# Nanobody variants against a dinitrogenase iron-molybdenum cofactor biosynthesis domain-containing protein

The nanobody covered a surface of the target, a dinitrogenase iron-molybdenum cofactor biosynthesis domain-containing protein, where β-strands met the end of a helix and the loop after it. This patch combined hydrophobic side chains, exposed backbone and charged residues. All structures and binding outcomes here were computed predictions, with no measurements behind them.

Target sequence: MRICIPVEDGEVSQHFGHTPEFAIFTVEGGKVVSKEMLRSPGHEPGLIPRLMEENGVDVVITGGLGRRAQDMFDEMGIRVVSGASGSVEDALRRFLDGTLVTGENICDH

Starting nanobody sequence: QLQLVESGGGLVQAGGSMRLSCAASRNVAIYIVGWHRQAPGKQRELVAKIDGRKIDYADSVKGRFTISRDNTKNTVYLQMNSLKVEDTAVYYCAARAISKDDYYWGQGTQVTVSS

In silico complex, binder last:
Amino acid sequence: MRICIPVEDGEVSQHFGHTPEFAIFTVEGGKVVSKEMLRSPGHEPGLIPRLMEENGVDVVITGGLGRRAQDMFDEMGIRVVSGASGSVEDALRRFLDGTLVTGENICDH
Amino acid sequence: QLQLVESGGGLVQAGGSMRLSCAASRNVAIYIVGWHRQAPGKQRELVAKIDGRKIDYADSVKGRFTISRDNTKNTVYLQMNSLKVEDTAVYYCAARAISKDDYYWGQGTQVTVSS
């Protein structure tokens, strides 16, 4: 399973389409086996969702996500968890152990 | 604690269709989710499961049943088509965290297929 988290200052970004970097974690047997960092390709519609698909991303954990990106991820079969906050490592840990609290996605416009 | 509530069960004629719903108290996107069933006198068996992008079906339901998920409604669905009498069972919604072995279970919904 490969999990993408947009990163801003070590924390889960609230602005998926404007984040400078993405962390991609590979998880096997419920454990993190690798972490990769990708630079944003730009902010044009569709660029980031296609990059995630090309990198075999199964899940995106983000603070906020635009409706177009949500629709594209739905078409690609990529799971989106929105309304996340806090450090990237804590959000990942809570996602894996089922304790991640997700608020409403206020940036979903 | 994750709570799961099944609905949509009932009586249906063989060859008919039915959709089961499972309402979750938390975002279903963070769990591995599925449907299990238990016929009278038998052990509970997996029917369908979503694990990341992977969807698995029991051989007995392939091509007839479809599992899906709506994250905006925190709901998991089981669309059951071409129902057979042997599909008669209590159907349970199930979920677990990716890093845990323990399942959360719903209370079940009865599906009865009559000839």

Numbering ran sequentially along each chain, without an antibody scheme. In the binder's CDR1, Ala29 lay against target Arg79, Ile30 against target Val81, Phe95 and Gly98, and Tyr31 hydrogen-bonded to the Gly98 backbone. In CDR2, Arg53 formed a salt bridge with target Asp58, while framework Arg69 sat near the similarly charged target Arg79. In CDR3, Ala97, Ile98 and Ser99 covered the end of the target helix, from Phe95 to Asp97. Each candidate carried mutations in the binder and was compared with the working design, the best sequence up to that point.

## Ile98Tyr

After Ile98Tyr, the predicted affinity for the target was about the same. Like isoleucine, tyrosine rested against target Met1, Phe95 and Leu96 and kept the main-chain hydrogen bond with Leu96. It also hydrogen-bonded to target Arg79, without evident benefit. The starting sequence remained the working design.

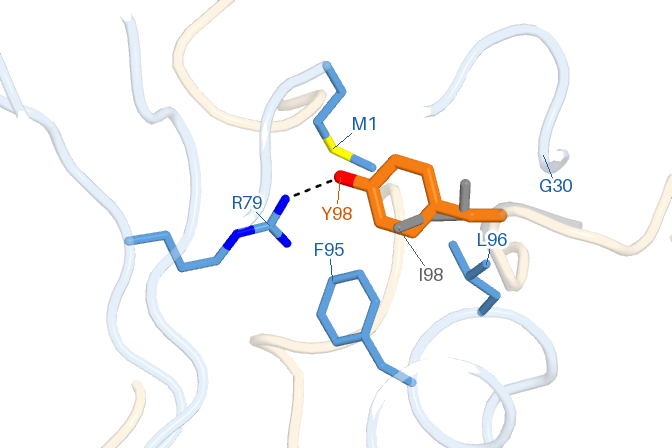
Ile98Tyr, with the old side chain in gray, the new one in orange and target residues including Met1, Arg79, Phe95 and Leu96 in blue. Dashes in these pictures mark polar contacts in a single prediction; the discussion ignores those that don't recur across predictions.

## Ser99Tyr

Under Ser99Tyr, modelled binding was far worse. Serine had nestled against target Leu96 and hydrogen-bonded to the backbone of Leu96 and Asp97. The candidate could not be placed reliably on the target, possibly because an aromatic ring was too bulky so close to the helix end, and it was dropped.

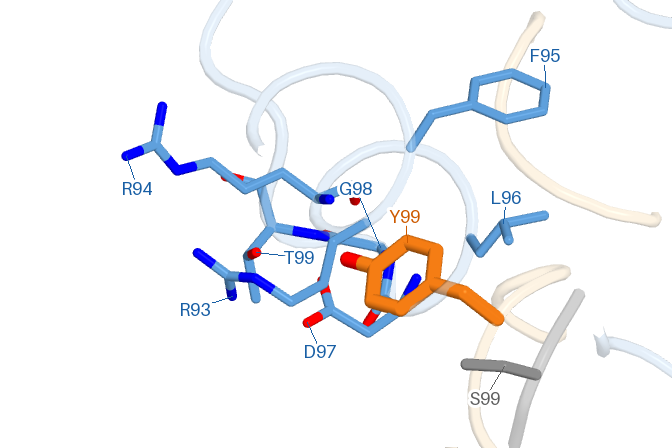
Ser99Tyr laid onto the earlier design's pose, beside target Leu96, Asp97 and Gly98.

## Ala97His

According to the prediction, Ala97His probably impaired recognition of the target. Alanine had rested against target Asp97, whereas the histidine candidate had no dependable binding mode. An imidazole ring may have needed more room than the methyl group it replaced. Alanine was retained.

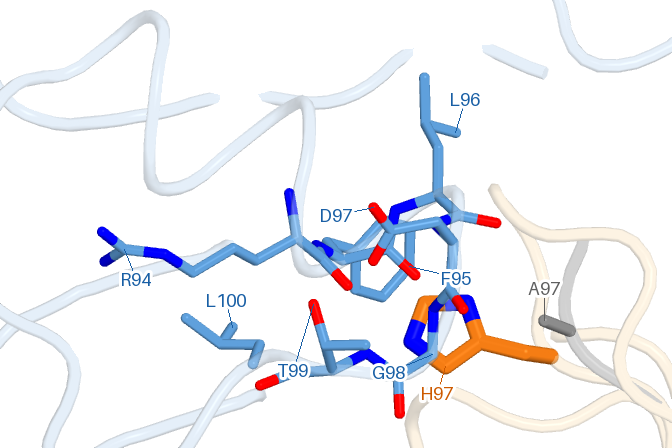
Ala97His superimposed on the earlier design's pose, with target residues Arg94 to Leu100.

## Ala97Gly

The verdict on Ala97Gly was a severely impaired binder in the prediction. Glycine removed the methyl group next to target Asp97, and the geometry of the complex became uncertain. Lost packing or a more flexible CDR3 could have been responsible. The mutation was not kept.

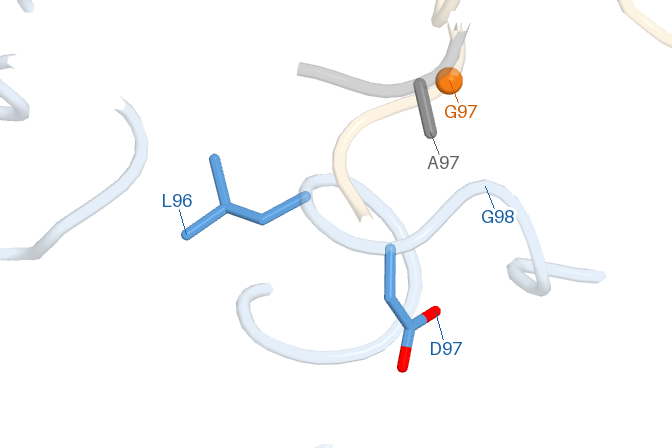
Ala97Gly laid onto the earlier design's pose, near target Leu96, Asp97 and Gly98.

## Gly52Arg + Ala97Val + Ser99Val

Gly52Arg + Ala97Val + Ser99Val counted as a loss for predicted binding. Binder Gly52 had only grazed target Met1 and Arg79, while Ala97 and Ser99 had met the target's helix end. Arginine might have repelled target Arg79, and the branched valines might have crowded the helix, but no reliable complex emerged and the effects could not be separated. The working design was unchanged.

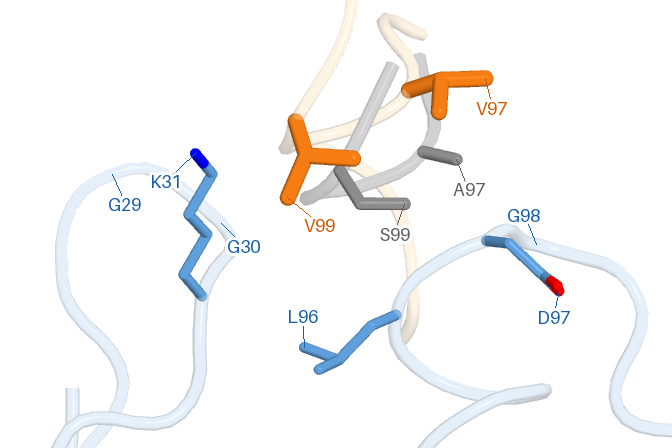
Ser99Val and Ala97Val overlaid on the earlier design's pose, with target Gly30, Leu96 and Asp97.

## Ala29Leu

In the Ala29Leu candidate, the computed interaction with the target was strengthened. Leucine, like alanine, lay against target Arg79 and hydrogen-bonded to it through the backbone, so the contacts alone did not explain the gain. The longer nonpolar side chain may have covered more of the arginine's aliphatic stem. This candidate became the working design.

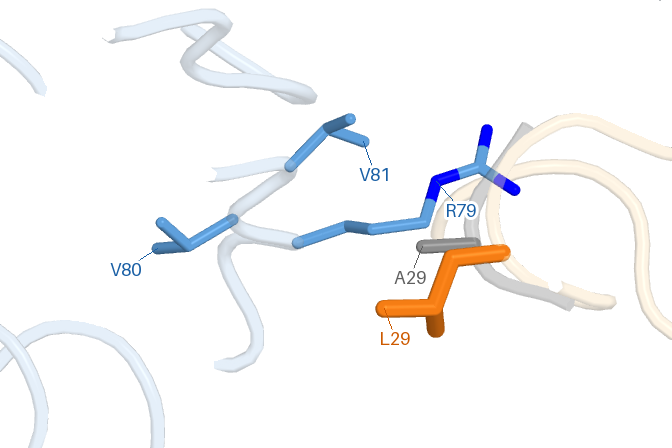
Ala29Leu beside target Arg79, Val80 and Val81.

## Ala97Gly in the Leu29 background

After Ala97Gly, the predicted affinity of the Leu29 design was far lower. Alanine had still touched target Asp97, and without its methyl group the binder again had no well-defined position. Leu29 evidently did not compensate, and alanine stayed.

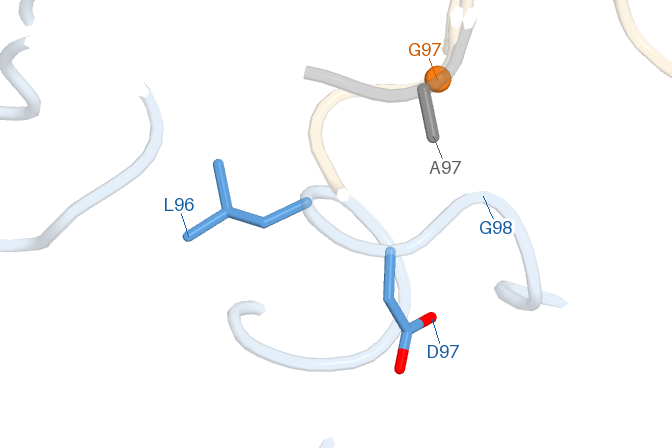
Ala97Gly superimposed on the earlier design's pose, with target Leu96, Asp97 and Gly98.

## Leu29Gln + Gly52Glu + Ser99Thr

Under Leu29Gln + Gly52Glu + Ser99Thr, expected binding was far worse, and no trustworthy complex was obtained. Glutamine put a polar amide where leucine had met target Arg79. Glutamate added size and charge where glycine had brushed target Met1 and Arg79, and threonine added a branch beside target Leu96. Any of these could have contributed, and none was carried forward.

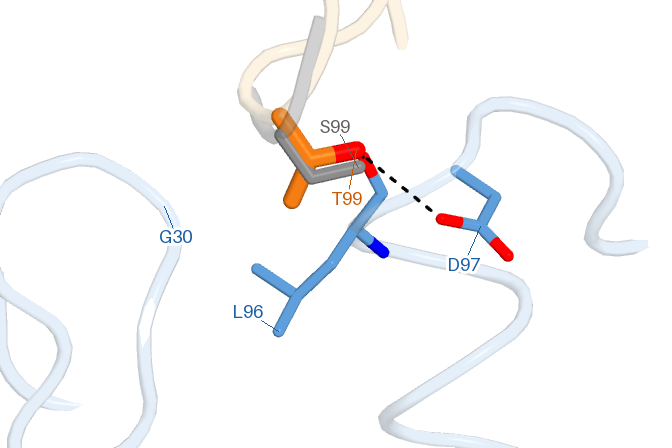
Ser99Thr with target Gly30, Leu96 and Asp97.

## Leu29Lys + Tyr31Glu + Ala97Gly

As modelled, Leu29Lys + Tyr31Glu + Ala97Gly probably impaired recognition severely, leaving the binder's placement unresolved. Lysine brought a positive charge to the position facing target Arg79, and glutamate replaced the tyrosine that had covered and hydrogen-bonded to target Gly98. Because Ala97Gly alone had already caused a large loss, the result said little about those two mutations. The candidate was set aside.

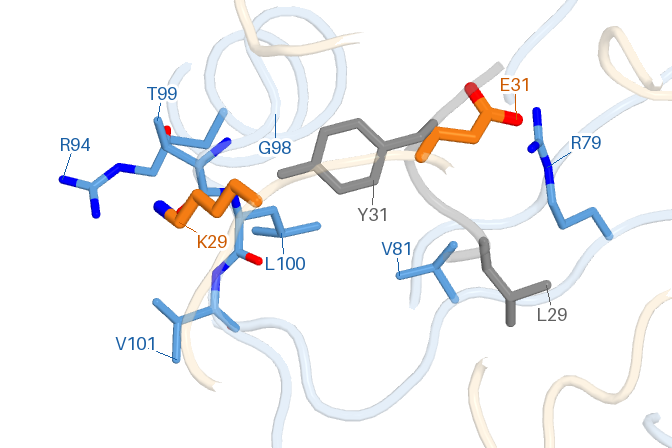
Leu29Lys and Tyr31Glu laid onto the earlier design's pose, near target Arg79, Val81 and Gly98.

## Ile30Arg + Gly52Asn + Asp102Pro

The Ile30Arg + Gly52Asn + Asp102Pro candidate was predicted to be a much poorer binder, with no clear orientation on the target. Binder Ile30 had contacted target Val81, Phe95 and Gly98, a largely nonpolar patch likely to disfavor a charged side chain. Binder Gly52 had made only marginal contact and Asp102 none consistently, although replacing a glycine or introducing a proline can reshape a loop. The cause was not isolated, and the working design stood.

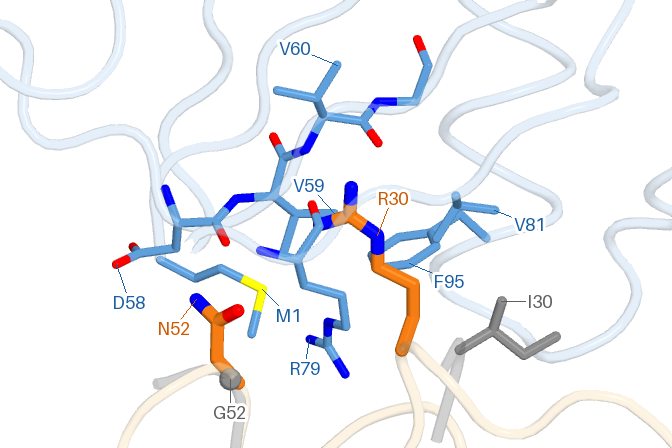
Ile30Arg and Gly52Asn overlaid on the earlier design's pose, with target Met1, Arg79, Val81 and Phe95.

## Arg26Asn + Arg53Gly + Ala97Phe

Arg26Asn + Arg53Gly + Ala97Phe amounted to a large loss for computed binding. In the working design, Arg26 had hydrogen-bonded to the backbone of target Gly98, and Arg53 had paired with target Asp58 and touched Gly77. The candidate gave up both side chains and put a large ring at the position facing target Asp97. Crowding there would be consistent with Ala97His, but the complex was too uncertain to assign blame. The mutations were discarded.

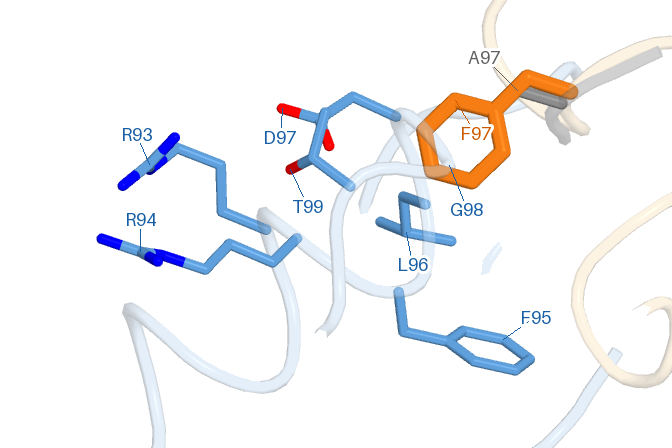
Ala97Phe superimposed on the earlier design's pose, with target residues Arg93 to Thr99.

## Ile98Tyr in the Leu29 background

In this Ile98Tyr candidate, the predicted interaction was greatly strengthened. Tyrosine again preserved the contacts with target Met1, Phe95 and Leu96, including the main-chain bond to Leu96, and added a hydrogen bond to target Arg79. The same contacts had brought no gain alongside Ala29, so they did not explain the difference. Since binder Leu29 and Tyr98 both touched Arg79, leucine may have steadied it in a position that suited the tyrosine. The candidate became the working design.

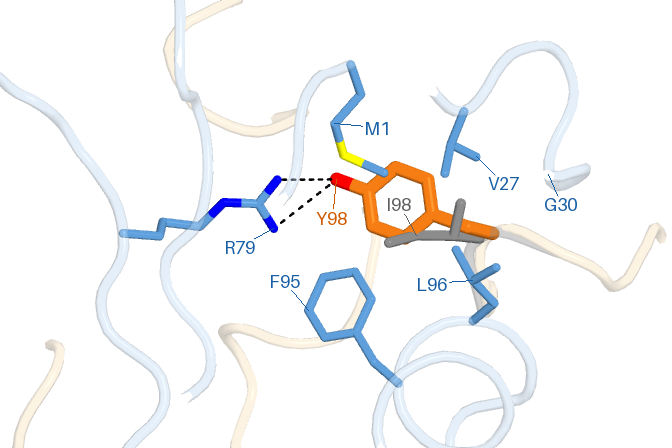
Ile98Tyr among target Met1, Val27, Gly30, Arg79, Phe95 and Leu96.

## Arg53Tyr + Lys100Leu + Tyr103Pro

After Arg53Tyr + Lys100Leu + Tyr103Pro, the modelled affinity was higher. Binder position 53 lost its salt bridge with target Asp58 and its hydrogen bond to the Val57 backbone. The tyrosine instead hydrogen-bonded to target Asp74 and extended the existing contact with Gly77 along Ile78 and Arg79. Binder Leu100 only skimmed target Asp97, against which lysine had rested, and position 103 made no lasting contact before or after.

Elsewhere, binder Asp51 gained a salt bridge with target Arg79, binder Ser99 reached target Gly30, and binder Arg69 no longer lay close to Arg79. A more favorable charge arrangement around Arg79 plausibly helped, although no single mutation could be credited. All three entered the working design.

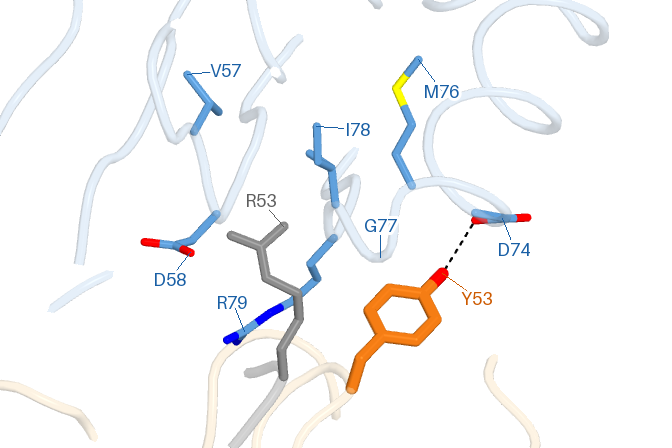
Arg53Tyr with target Val57, Asp58, Asp74, Gly77, Ile78 and Arg79.

## Ser99Asn

Under Ser99Asn, predicted binding was essentially unaffected. Asparagine kept the contacts with target Gly30 and Leu96 and the main-chain bond with Leu96. It lost serine's side-chain hydrogen bonds to the backbone of target Leu96 and Asp97 but leaned against Asp97, suggesting that those bonds were replaceable. Serine was retained.

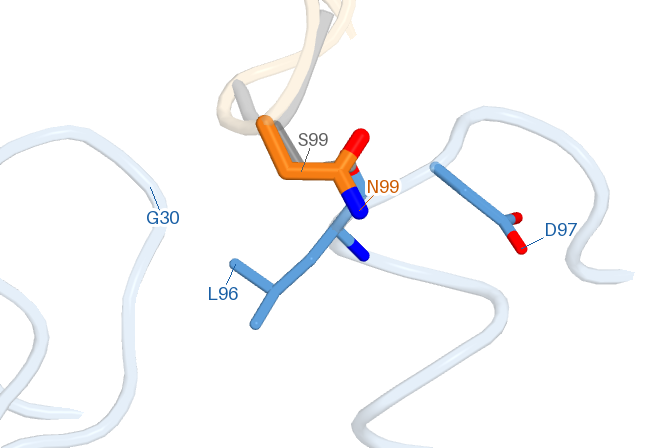
Ser99Asn beside target Gly30, Leu96 and Asp97.

## Asp51Gln

By the prediction, Asp51Gln probably caused a large drop in recognition of the target. Aspartate had formed a salt bridge with target Arg79, which the longer, neutral glutamine could not reproduce. No reliable arrangement of the two proteins was found, consistent with an important role for that charge pair. Aspartate was kept.

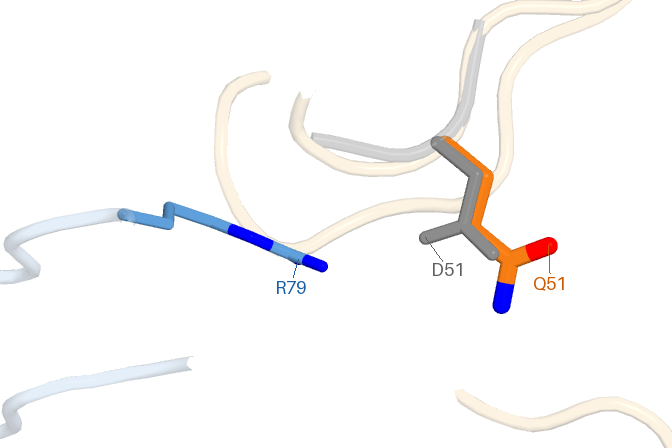
Asp51Gln laid onto the earlier design's pose, next to target Arg79.

## Ala97Tyr

The verdict on Ala97Tyr was a strongly impaired binder, as computed. The compact contact between alanine and target Asp97 gave way to an uncertain complex. Together with the histidine and glycine results, this suggested a site that benefited from a methyl group but lacked room for a ring. The mutation was rejected.

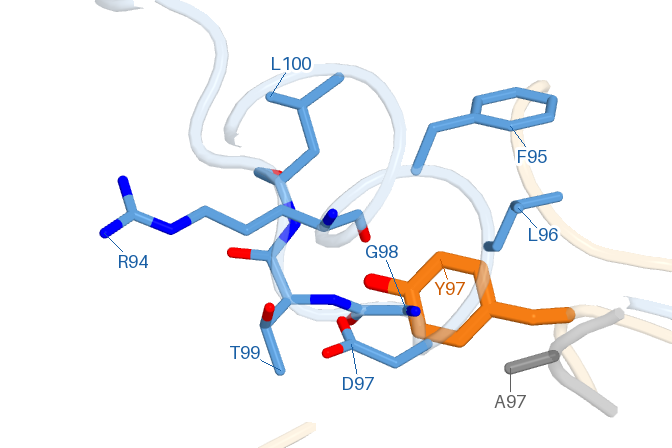
Ala97Tyr overlaid on the earlier design's pose, with target residues Arg94 to Leu100.

## Ala29Leu + Arg53Tyr + Ile98Tyr + Lys100Leu + Tyr103Pro

The best design of the series combined these five mutations. It ranked far above the starting sequence in predicted binding, and its interface was modelled with confidence.

Final nanobody sequence: QLQLVESGGGLVQAGGSMRLSCAASRNVLIYIVGWHRQAPGKQRELVAKIDGYKIDYADSVKGRFTISRDNTKNTVYLQMNSLKVEDTAVYYCAARAYSLDDPYWGQGTQVTVSS

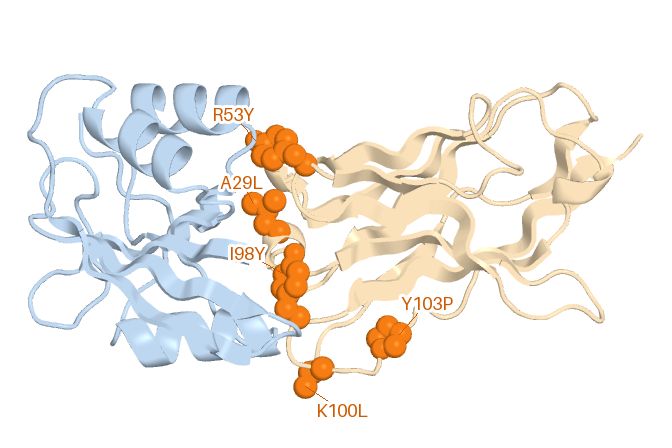
The whole final complex, with the target in pale blue, the binder in pale orange and the side chains that differ from the start as orange spheres.

Overall, the predictions favored a binder that surrounded target Arg79 with complementary chemistry: a nonpolar leucine at position 29, a negative charge at 51 and a hydrogen-bonding tyrosine at 98, which also covered target Met1, Phe95 and Leu96. That tyrosine helped only once Leu29 was present. A tyrosine at binder position 53, spanning target Asp74 and Gly77 to Arg79, was favored as part of a combined change.

Around the target's helix end and the following loop, the predictions favored alanine at binder position 97 and a compact polar residue, serine or asparagine, at 99, with the main chains of 98 and 99 bonded to target Leu96. Binder Ile30 supplied hydrophobic contact with target Val81 and Phe95, binder Arg26 and Tyr31 bonded to the backbone of target Gly98, and binder Asn27 bonded to target Thr102, although none of these four was varied alone.

The clearest changes to avoid in the binder were glycine or a ring at 97, a bulky aromatic at 99 and loss of the acid at 51. Polar or charged replacements at 29 to 31 and substitutions of Gly52 appeared only in combinations predicted to bind worse, so the case against each was less certain.